# Mutating a nanobody against a putative methyltransferase

The target is a putative methyltransferase from Paraflavitalea sp. BL16E, possibly a single domain of it.

Target sequence: MVRYKPIKLPKGVPLNRVLDNSARELYKPAIDKLFQLVPDAMARKIPEANVQQAFVFDTICRYTKGKKAPKILCIGSFEDTACMSLKAVGYEVEEIDPSINCDLRTHFMKPTTIKGSYDVVFSTSVIEHVTLDTVFMAQVSALLKPGGMGITTCDFKEGWVPGDSKPDVDERLYTQHDLRERFLPVMSDCVLVDEPQWDCPNPDFTLIGIYQYTFATFVVKKTPRGVAK

Starting nanobody, numbered sequentially along the chain: EVQLVESGGGLVQPGGSLRLSCAASGSSISFYLPAWYRQAPGKGRELVAGISRSGRTSYADSVKGRFTISRDNAKNTLYLQMNSLRPEDTAVYYCAFIPGSGTVSGRFLYWGQGTLVTVSS

A model of the two together, with the target as the first chain:
């Protein structure tokens, strides 16, 4: 059995943040664990971007400590090393991906899909490829059980506007405005798990030497229904 | 499955030229962001050159002005023209097909097997 001990987060370091070089240093033990768990898959990923899957893996392991058989959904699971690594350490992860079975919208509409039932719903750099991204996030919130955690990572660039440079495959790069003003309002029964630190005027990731940006996390918890009574 | 095969490496004197080719099969080069990387003995892989779908190029500072990346979508082939070669260009050269980070398809980064370039006086 491969053991993993979640990182002890320093005081004042939120889960809602940019995943810059300081995050690569903080999450290095999780990155190293992914290389141990799924070495062939990790060798085929962009090294500087691996902090995203490491963050997701570590956060899920921390959140689910002590939970028996948590119900976890991975959106965009094809070749996702966080998903593969969670399974390698013994989690059961429900997987959806258009290249395997279906997209989120199709999954959501199935009569067999129980809303309000997931302990964790996560996606790693999927949302920037989704045209109806607010619908996507609303569906994520509807799938979460009270107290459940939604974890999203995305390509992020402070100040980006439509028409600015972006990777060919992305619909957009995300900004603080997108996270605060477009996503949170469609997830009215969720709150950010902490005070976010998304300021990033000098992003430190460059894709193929052409596109300079960073990654951001968007981590919410669905409010307990009994508390809202 | 995507397969990438590099060719065109070899031994060359300083100041010489080589042209590397990367033949792709199993998918179209147009679905990826193609790039050239290199790895010298005892060092990590480093980006040498990248090219976008629109033809925008990028080069490592150490090769700028000497190397030219190009592609031929009809031949499904990526090229690296290397001029004014220096001993410090000695490395194994890899072509790579890079998906956008976190694509909906979740595609892996694909690497070729590499082709050795040796620049020696």
């Amino acid at each position: 059995m491969v053991r993993y001990k979640p990182i002890k987060l320093p005081k004042g370091v939120p889960l809602n943040r940019v995943l810059d070089n300081s995050a690569r240093e903080l999450y290095k033990p999780a990155i190293d664990k992914l290389f141990q768990l799924v070495p062939d898959a990790m060798a085929r990923k962009i090294p500087e971007a691996n902090v995203q899957q490491a963050f997701v893996f570590d956060t899920i392991c921390r959140y689910t400590k002590g939970k028996k058989a948590p119900k976890i959904l991975c959106i965009g699971s094809f070749e996702d090393t966080a998903c593969m690594s969670l399974k390698a350490v013994g989690y059961e992860v429900e997987e959806i991906d258009p290249s395997i079975n279906c997209d989120l919208r199709t999954h959501f509409m199935k009569p067999t899909t129980i809303k309000g039932s997931y302990d964790v719903v996560f996606s790693t750099s999927v949302i920037e490829h989704v045209t109806l991204d607010t619908v996507f996030m609303a569906q994520v919130s509807a799938l979460l059980k009270p107290g459940g955690m939604g974890i999203t990572t995305c390509d992020f660039k402070e100040g980006w506007v439509p028409g600015d440079s972006k990777p060919d495959v992305d619909e957009r790069l995300y900004t603080q405005h997108d996270l605060r003003e477009r996503f949170l309002p469609v997830m009215s029964d969720c709150v950010l798990v902490d005070e976010p630190q998304w300021d990033c005027p000098n992003p430190d990731f460059t894709l193929i030497g052409i596109y300079q940006y960073t990654f951001a996390t968007f981590v919410v918890k669905k409010t307990p229904r009994g508390v809202a009574k | 499955e995507v397969q990438l095969v590099e060719s065109g490496g070899g031994l060359v004197q300083p100041g010489g030229s080589l042209r590397l080719s990367c033949a792709a099969s199993g998918s179209s080069i147009s679905f990826y962001l193609p790039a050239w990387y290199r790895q010298a003995p005892g060092k990590g892989r480093e980006l040498v050159a990248g090219i976008s779908r629109s033809g925008r190029t990028s080069y490592a500072d150490s090769v700028k002005g000497r190397f030219t990346i190009s592609r031929d979508n009809a031949k499904n082939t990526l090229y690296l023209q290397m001029n004014s070669l220096r001993p410090e260009d000695t490395a194994v050269y890899y072509c790579a097909f890079i998906p956008g980070s976190g694509t909906v398809s979740g595609r892996f980064l694909y690497w070729g097997q590499g082709t050795l370039v040796t620049v020696s006086s």

All structures and outcomes here are predicted rather than measured, and real binding may differ.

## 1. Leu33 to Arg, Thr103 to Glu

Mutating the nanobody's Leu33 to Arg and Thr103 to Glu gives a much poorer predicted binder. Originally, Leu33 in CDR1 rests against target Leu207 and Ile208, and Thr103 in CDR3 hydrogen-bonds through its backbone to target His129. The variant cannot be placed reliably, but a charge probably suits that hydrophobic patch badly.

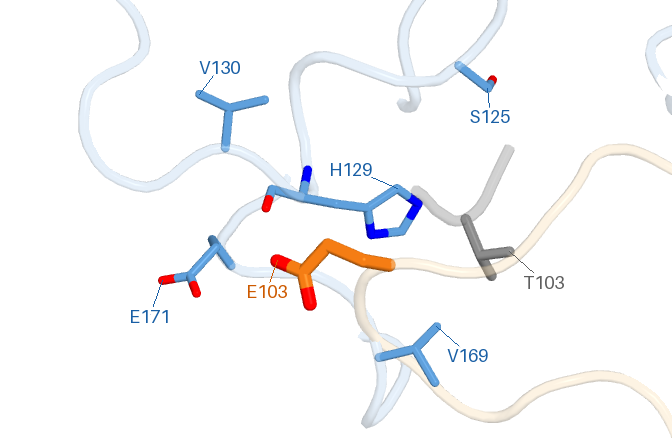
Thr103 to Glu, overlaid on the earlier pose, with the old side chain gray, the new one orange and target residues, including His129 and Glu171, blue. Here and below, any dashes link polar atoms that lie close in one sampled model; some don't hold up in repeat predictions, and the text doesn't count them.

## 2. Ser105 to Ala, Phe108 to Asp

With Ser105 to Ala and Phe108 to Asp in CDR3, the modelled interaction is essentially unchanged. Position 108 trades packing against target Ala41, Arg44, Lys45 and Glu79 for salt bridges to Arg44 and Lys45, perhaps offset by repulsion from Glu79. Position 105 makes little contact either way. The starting design remains the current lead.

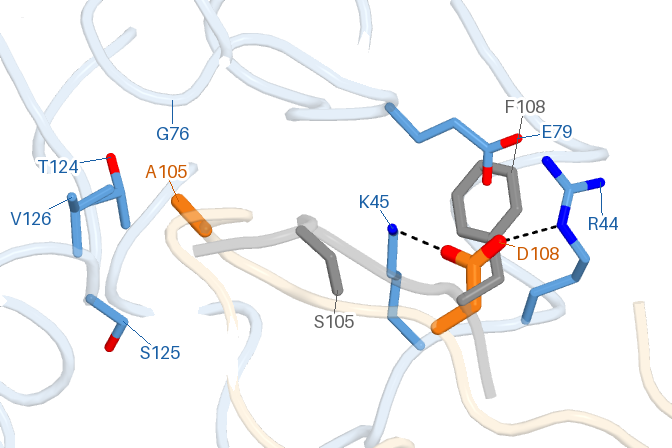
Phe108 to Asp and Ser105 to Ala, with target Arg44, Lys45, Gly76 and Glu79.

## 3. Gly102 to Leu, Arg107 to Asp

The CDR3 pair Gly102 to Leu and Arg107 to Asp is computed to be unfavorable. Gly102 grazes target Ser125, and Arg107 brushes target Lys45, Phe78 and Glu79. Reversing the charge near Glu79 may hurt, though the variant's placement is uncertain.

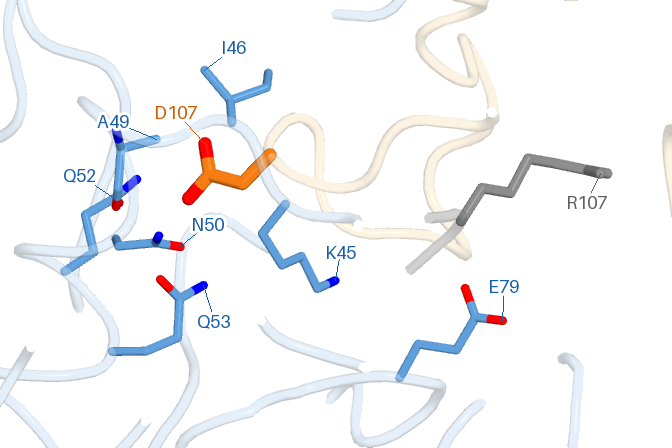
Arg107 to Asp, overlaid on the earlier pose, with target Lys45, Ile46 and Glu79.

## 4. Ser52 to Leu, Thr103 to Ser

Combining Ser52 to Leu with Thr103 to Ser is inferior by the score. Ser52 in CDR2 lightly contacts target Asp168, Ile208, Ile210 and Tyr211. No dependable pose emerges, but since serine could retain Thr103's backbone bond, leucine's bulk is a plausible cause.

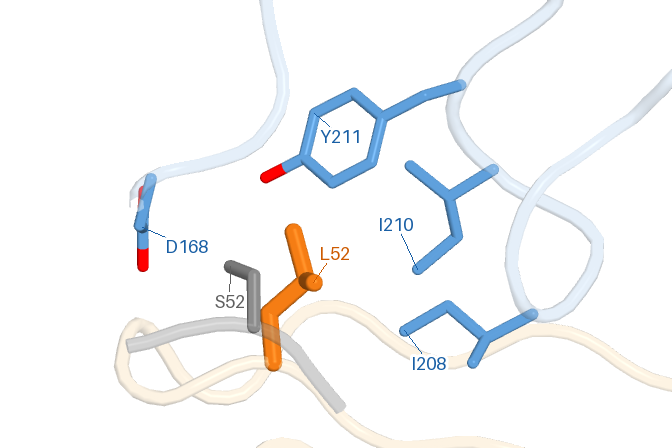
Ser52 to Leu, with target Asp168, Ile208, Ile210 and Tyr211.

## 5. Gly50 to Arg, Ser52 to Tyr

After Gly50 to Arg and Ser52 to Tyr in CDR2, the modelled interaction gets much weaker. Gly50 just reaches target Ile208 and Ile210. The new contacts are unresolved, but two large side chains may crowd this patch.

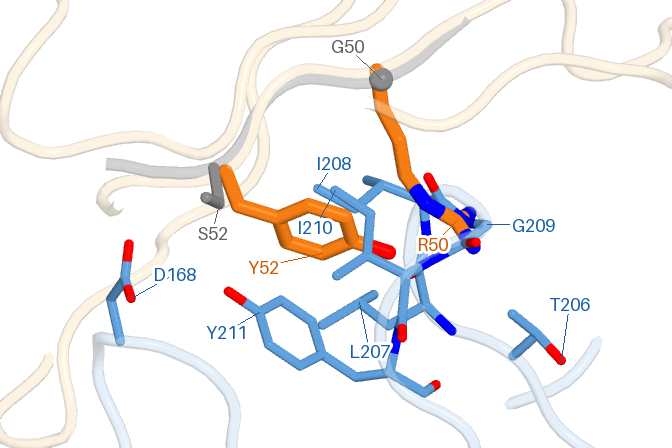
Gly50 to Arg and Ser52 to Tyr, overlaid on the earlier pose, with target Ile208 and Ile210.

## 6. Ser52 to His, Ser58 to Met

Ser52 to His with Ser58 to Met is computed to be strongly unfavorable. Ser58 in CDR2 hydrogen-bonds to the backbone of target Gly209. Methionine lacks its hydroxyl, and position 52 grows again; without a trustworthy pose, either could be responsible.

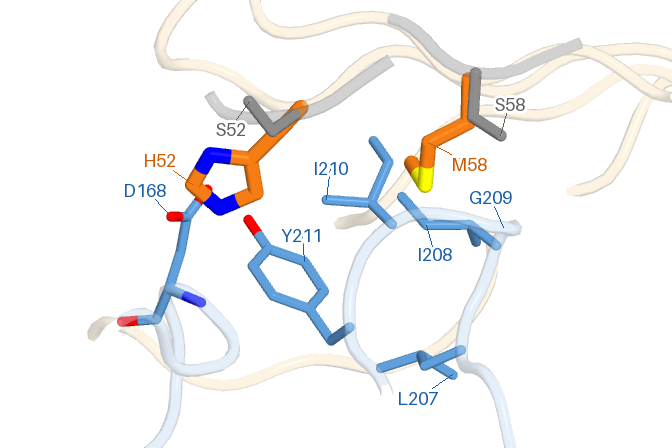
Ser58 to Met and Ser52 to His, overlaid on the earlier pose, with target Asp168 and Gly209.

## 7. Leu33 to Val, Ser58 to His

The variant carrying Leu33 to Val and Ser58 to His is a poorer predicted binder. Its geometry is uncertain, but the shorter valine may fall short of target Leu207 and Ile208, and histidine may fit badly against target Gly209.

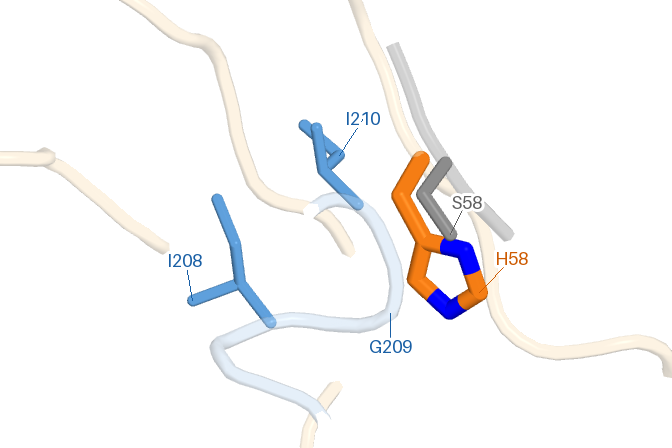
Ser58 to His, with target Ile208, Gly209 and Ile210.

## 8. Ser101 to Asp, Val104 to Tyr

Ser101 to Asp and Val104 to Tyr in CDR3 are about neutral by the score. Where valine leans on target His129, tyrosine lies against target residues including Gly76, Pro98 and Val126, and hydrogen-bonds to target Leu104's backbone. Losses may cancel this gain: Asp101 has no stable partner, and nanobody Ser58 and Ile98 lose their respective bond to target Gly209 and packing against target Ile208. The current lead stays.

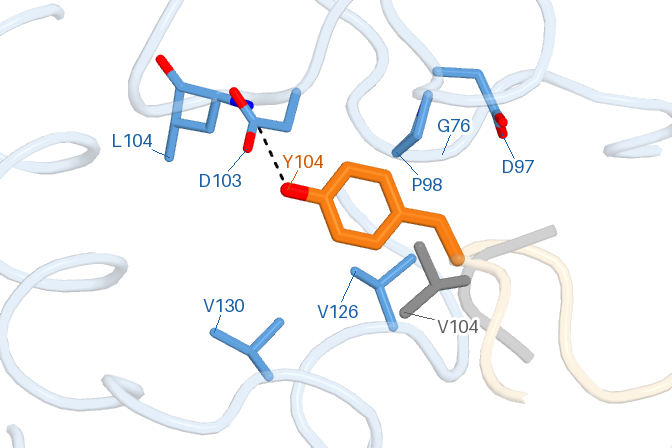
Val104 to Tyr, with target Gly76, Pro98, Leu104 and Val126.

## 9. Gly100 to Ser, Gly102 to Arg

Changing Gly100 to Ser and Gly102 to Arg in CDR3 yields a better predicted binder. Where glycine made little contact, Arg102 forms a salt bridge with target Glu171 and hydrogen-bonds to the backbones of target His129 and Val169. Ser100 only skims the target, so arginine seems the likelier contributor, though it is not tested alone. The pose shifts, costing nanobody Arg53 its packing against target Asp168 and Ser58 its bond to target Gly209. This variant becomes the current lead.

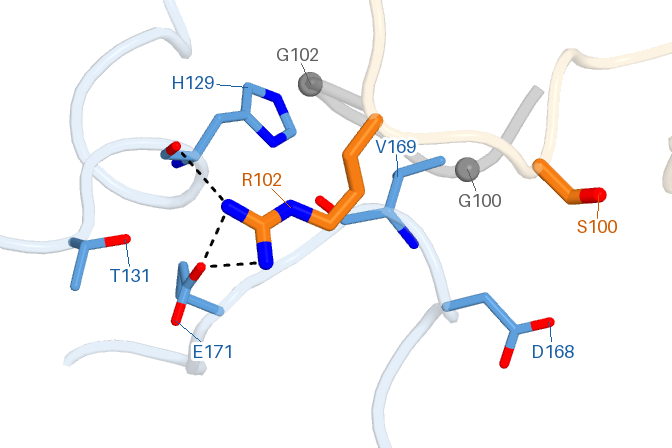
Gly102 to Arg and Gly100 to Ser, with the old nanobody overlaid on the new pose beside target His129, Val169 and Glu171.

## 10. Arg56 to Tyr, Arg102 to His

With Arg56 to Tyr in CDR2 and Arg102 to His, the modelled interaction weakens. Tyr56 only grazes target Ile210, against which arginine packed. His102, shorter and mostly uncharged, loses the backbone bonds and the salt bridge to target Glu171, suggesting that reach and charge matter here.

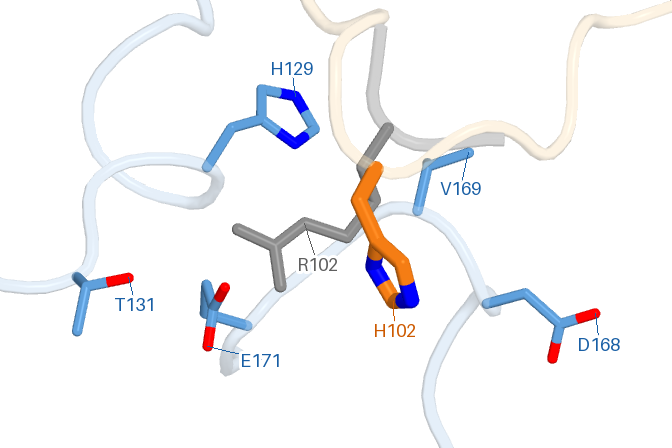
Arg102 to His, with target His129, Val169 and Glu171.

## 11. Leu33 to Arg, Gly50 to Thr

Leu33 to Arg plus Gly50 to Thr is far inferior by the score. No reliable pose results. Both original residues meet target Ile208, so added charge and bulk plausibly disrupt the same hydrophobic contact.

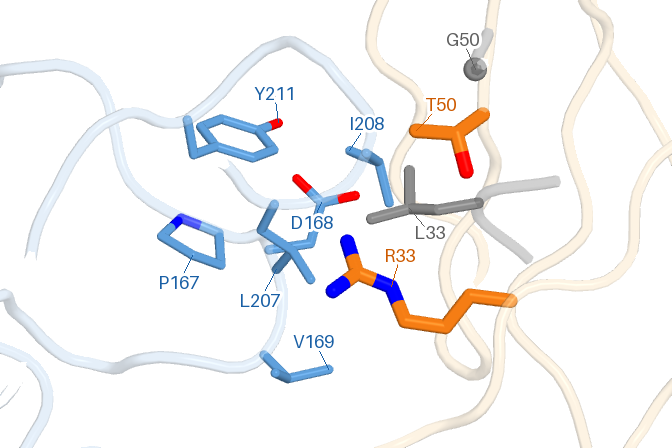
Leu33 to Arg and Gly50 to Thr, with target Leu207 and Ile208.

## 12. Gly50 to Arg, Arg53 to Leu

Pairing Gly50 to Arg with Arg53 to Leu in CDR2 is computed to be highly unfavorable. Leucine cannot keep Arg53's salt bridge to target Asp168, and Arg50 may crowd target Ile208, although the new arrangement is unresolved.

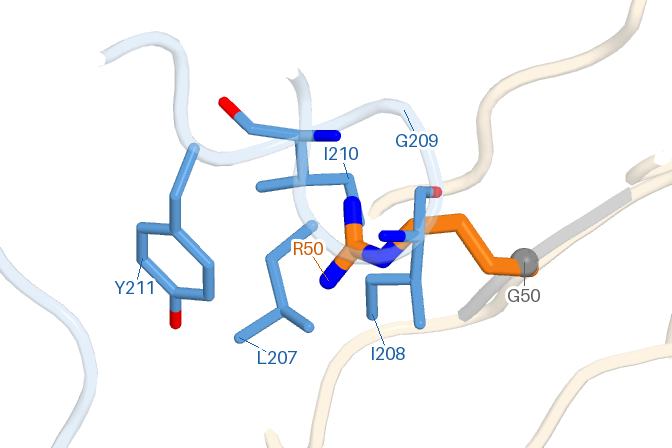
Gly50 to Arg, overlaid on the earlier pose, with target Ile208 and Ile210.

## 13. Pro99 to Arg, Ser101 to Ile

Pro99 to Arg and Ser101 to Ile in CDR3 are together superior by the score, and both enter the current lead. Their own contacts do not explain this: the old residues brush target Val169, while Arg99 has no consistent partner and Ile101 just reaches target His129. The loop may settle differently, since nanobody Arg53 and Ser100 now pack against target Asp168 and Val169 respectively, and Arg102 gains a hydrogen bond to target Thr131. Nanobody Phe108 loses its packing against target Ala41.

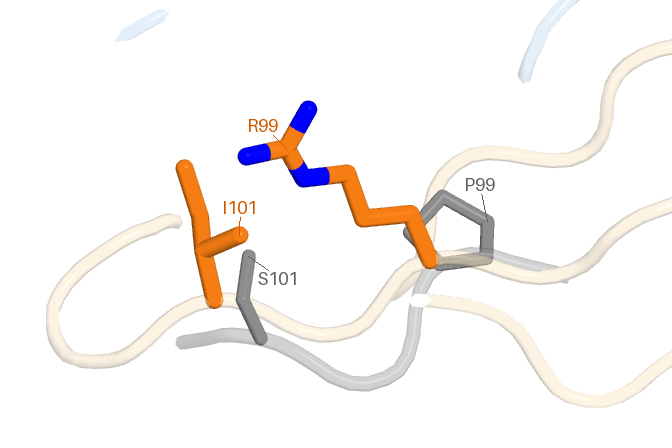
Ser101 to Ile and Pro99 to Arg, with the old nanobody overlaid on the new pose and no target residue near enough to draw.

## 14. Gly50 to Ala, Val104 to Phe

Gly50 to Ala with Val104 to Phe makes a far poorer predicted binder, with no credible placement. Val104 in the current lead rests against target Phe78, where a ring might not fit. However, tyrosine was tolerated there in the earlier pose, so even a methyl group at position 50 may be too much.

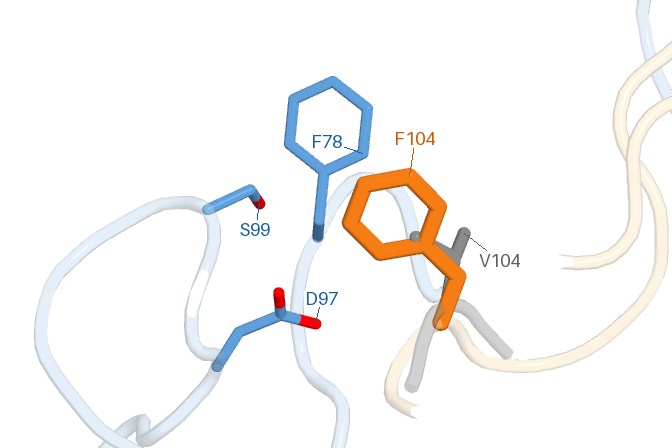
Val104 to Phe, with target Phe78, Asp97 and Ser99.

## 15. Thr103 to Gly, Leu109 to Gln

On mutating Thr103 to Gly and Leu109 to Gln in CDR3, the modelled interaction gets much stronger, and both are kept. Position 103 exchanges packing against target Pro98 for a backbone hydrogen bond to target His129. Gln109 retains the backbone bond with target Arg44 and packing against Ile46, but not Lys45. Nanobody Ser105 gains a backbone bond with target Gly76. Glycine's flexibility may help seat the loop, though neither mutation is isolated.

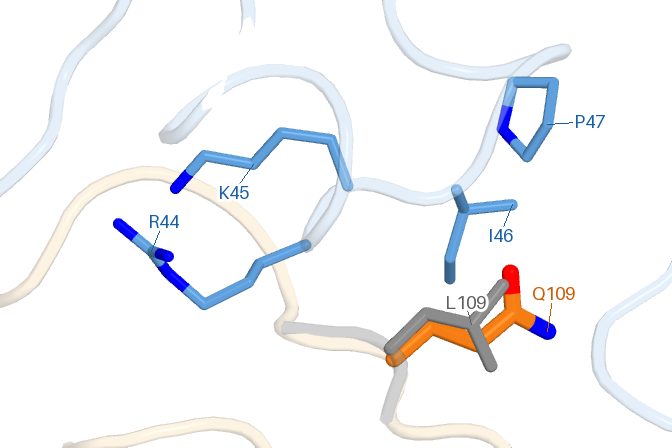
Leu109 to Gln, with target Arg44, Lys45, Ile46 and Pro47.

## What this target wants from a binder

Variant 15 is the best overall and a far better predicted binder than the start. It carries Arg99, Ser100, Ile101, Arg102, Gly103 and Gln109.

Final sequence: EVQLVESGGGLVQPGGSLRLSCAASGSSISFYLPAWYRQAPGKGRELVAGISRSGRTSYADSVKGRFTISRDNAKNTLYLQMNSLRPEDTAVYYCAFIRSIRGVSGRFQYWGQGTLVTVSS

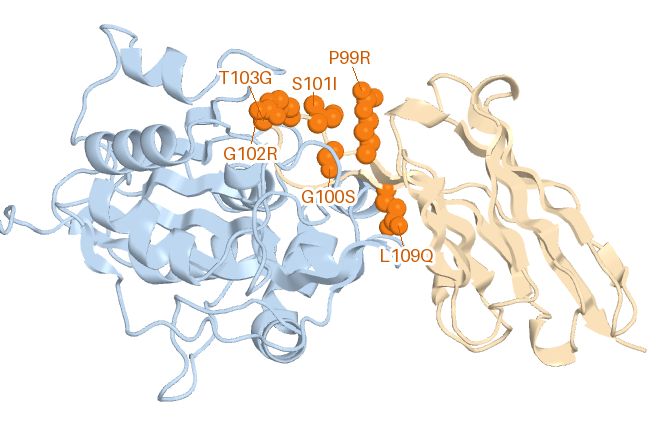
The final complex, with the target pale blue, the nanobody pale orange and side chains that differ from the start as orange spheres.

The predictions favor hydrophobic cover for target Leu207 and Ile208, supplied by nanobody Leu33, Ala35, Leu47 and Ile98. They also favor long, positive side chains facing the target's acids: nanobody Arg53 at Asp168, Arg102 at Glu171, and Arg107 at Asp155 and Asp170.

In the favored CDR3, Gly103, Ser105 and Gln109 make backbone hydrogen bonds, while nonpolar Val104 and Phe108 meet target Phe78. Ser105 also bonds to target Gln53 and Asp80, suggesting a place for a small polar residue.

The predictions disfavor enlarging nanobody Gly50, Ser52 or Ser58, replacing Leu33, or removing the interface arginines. Because every mutation came paired with another, these position-level preferences remain inferences.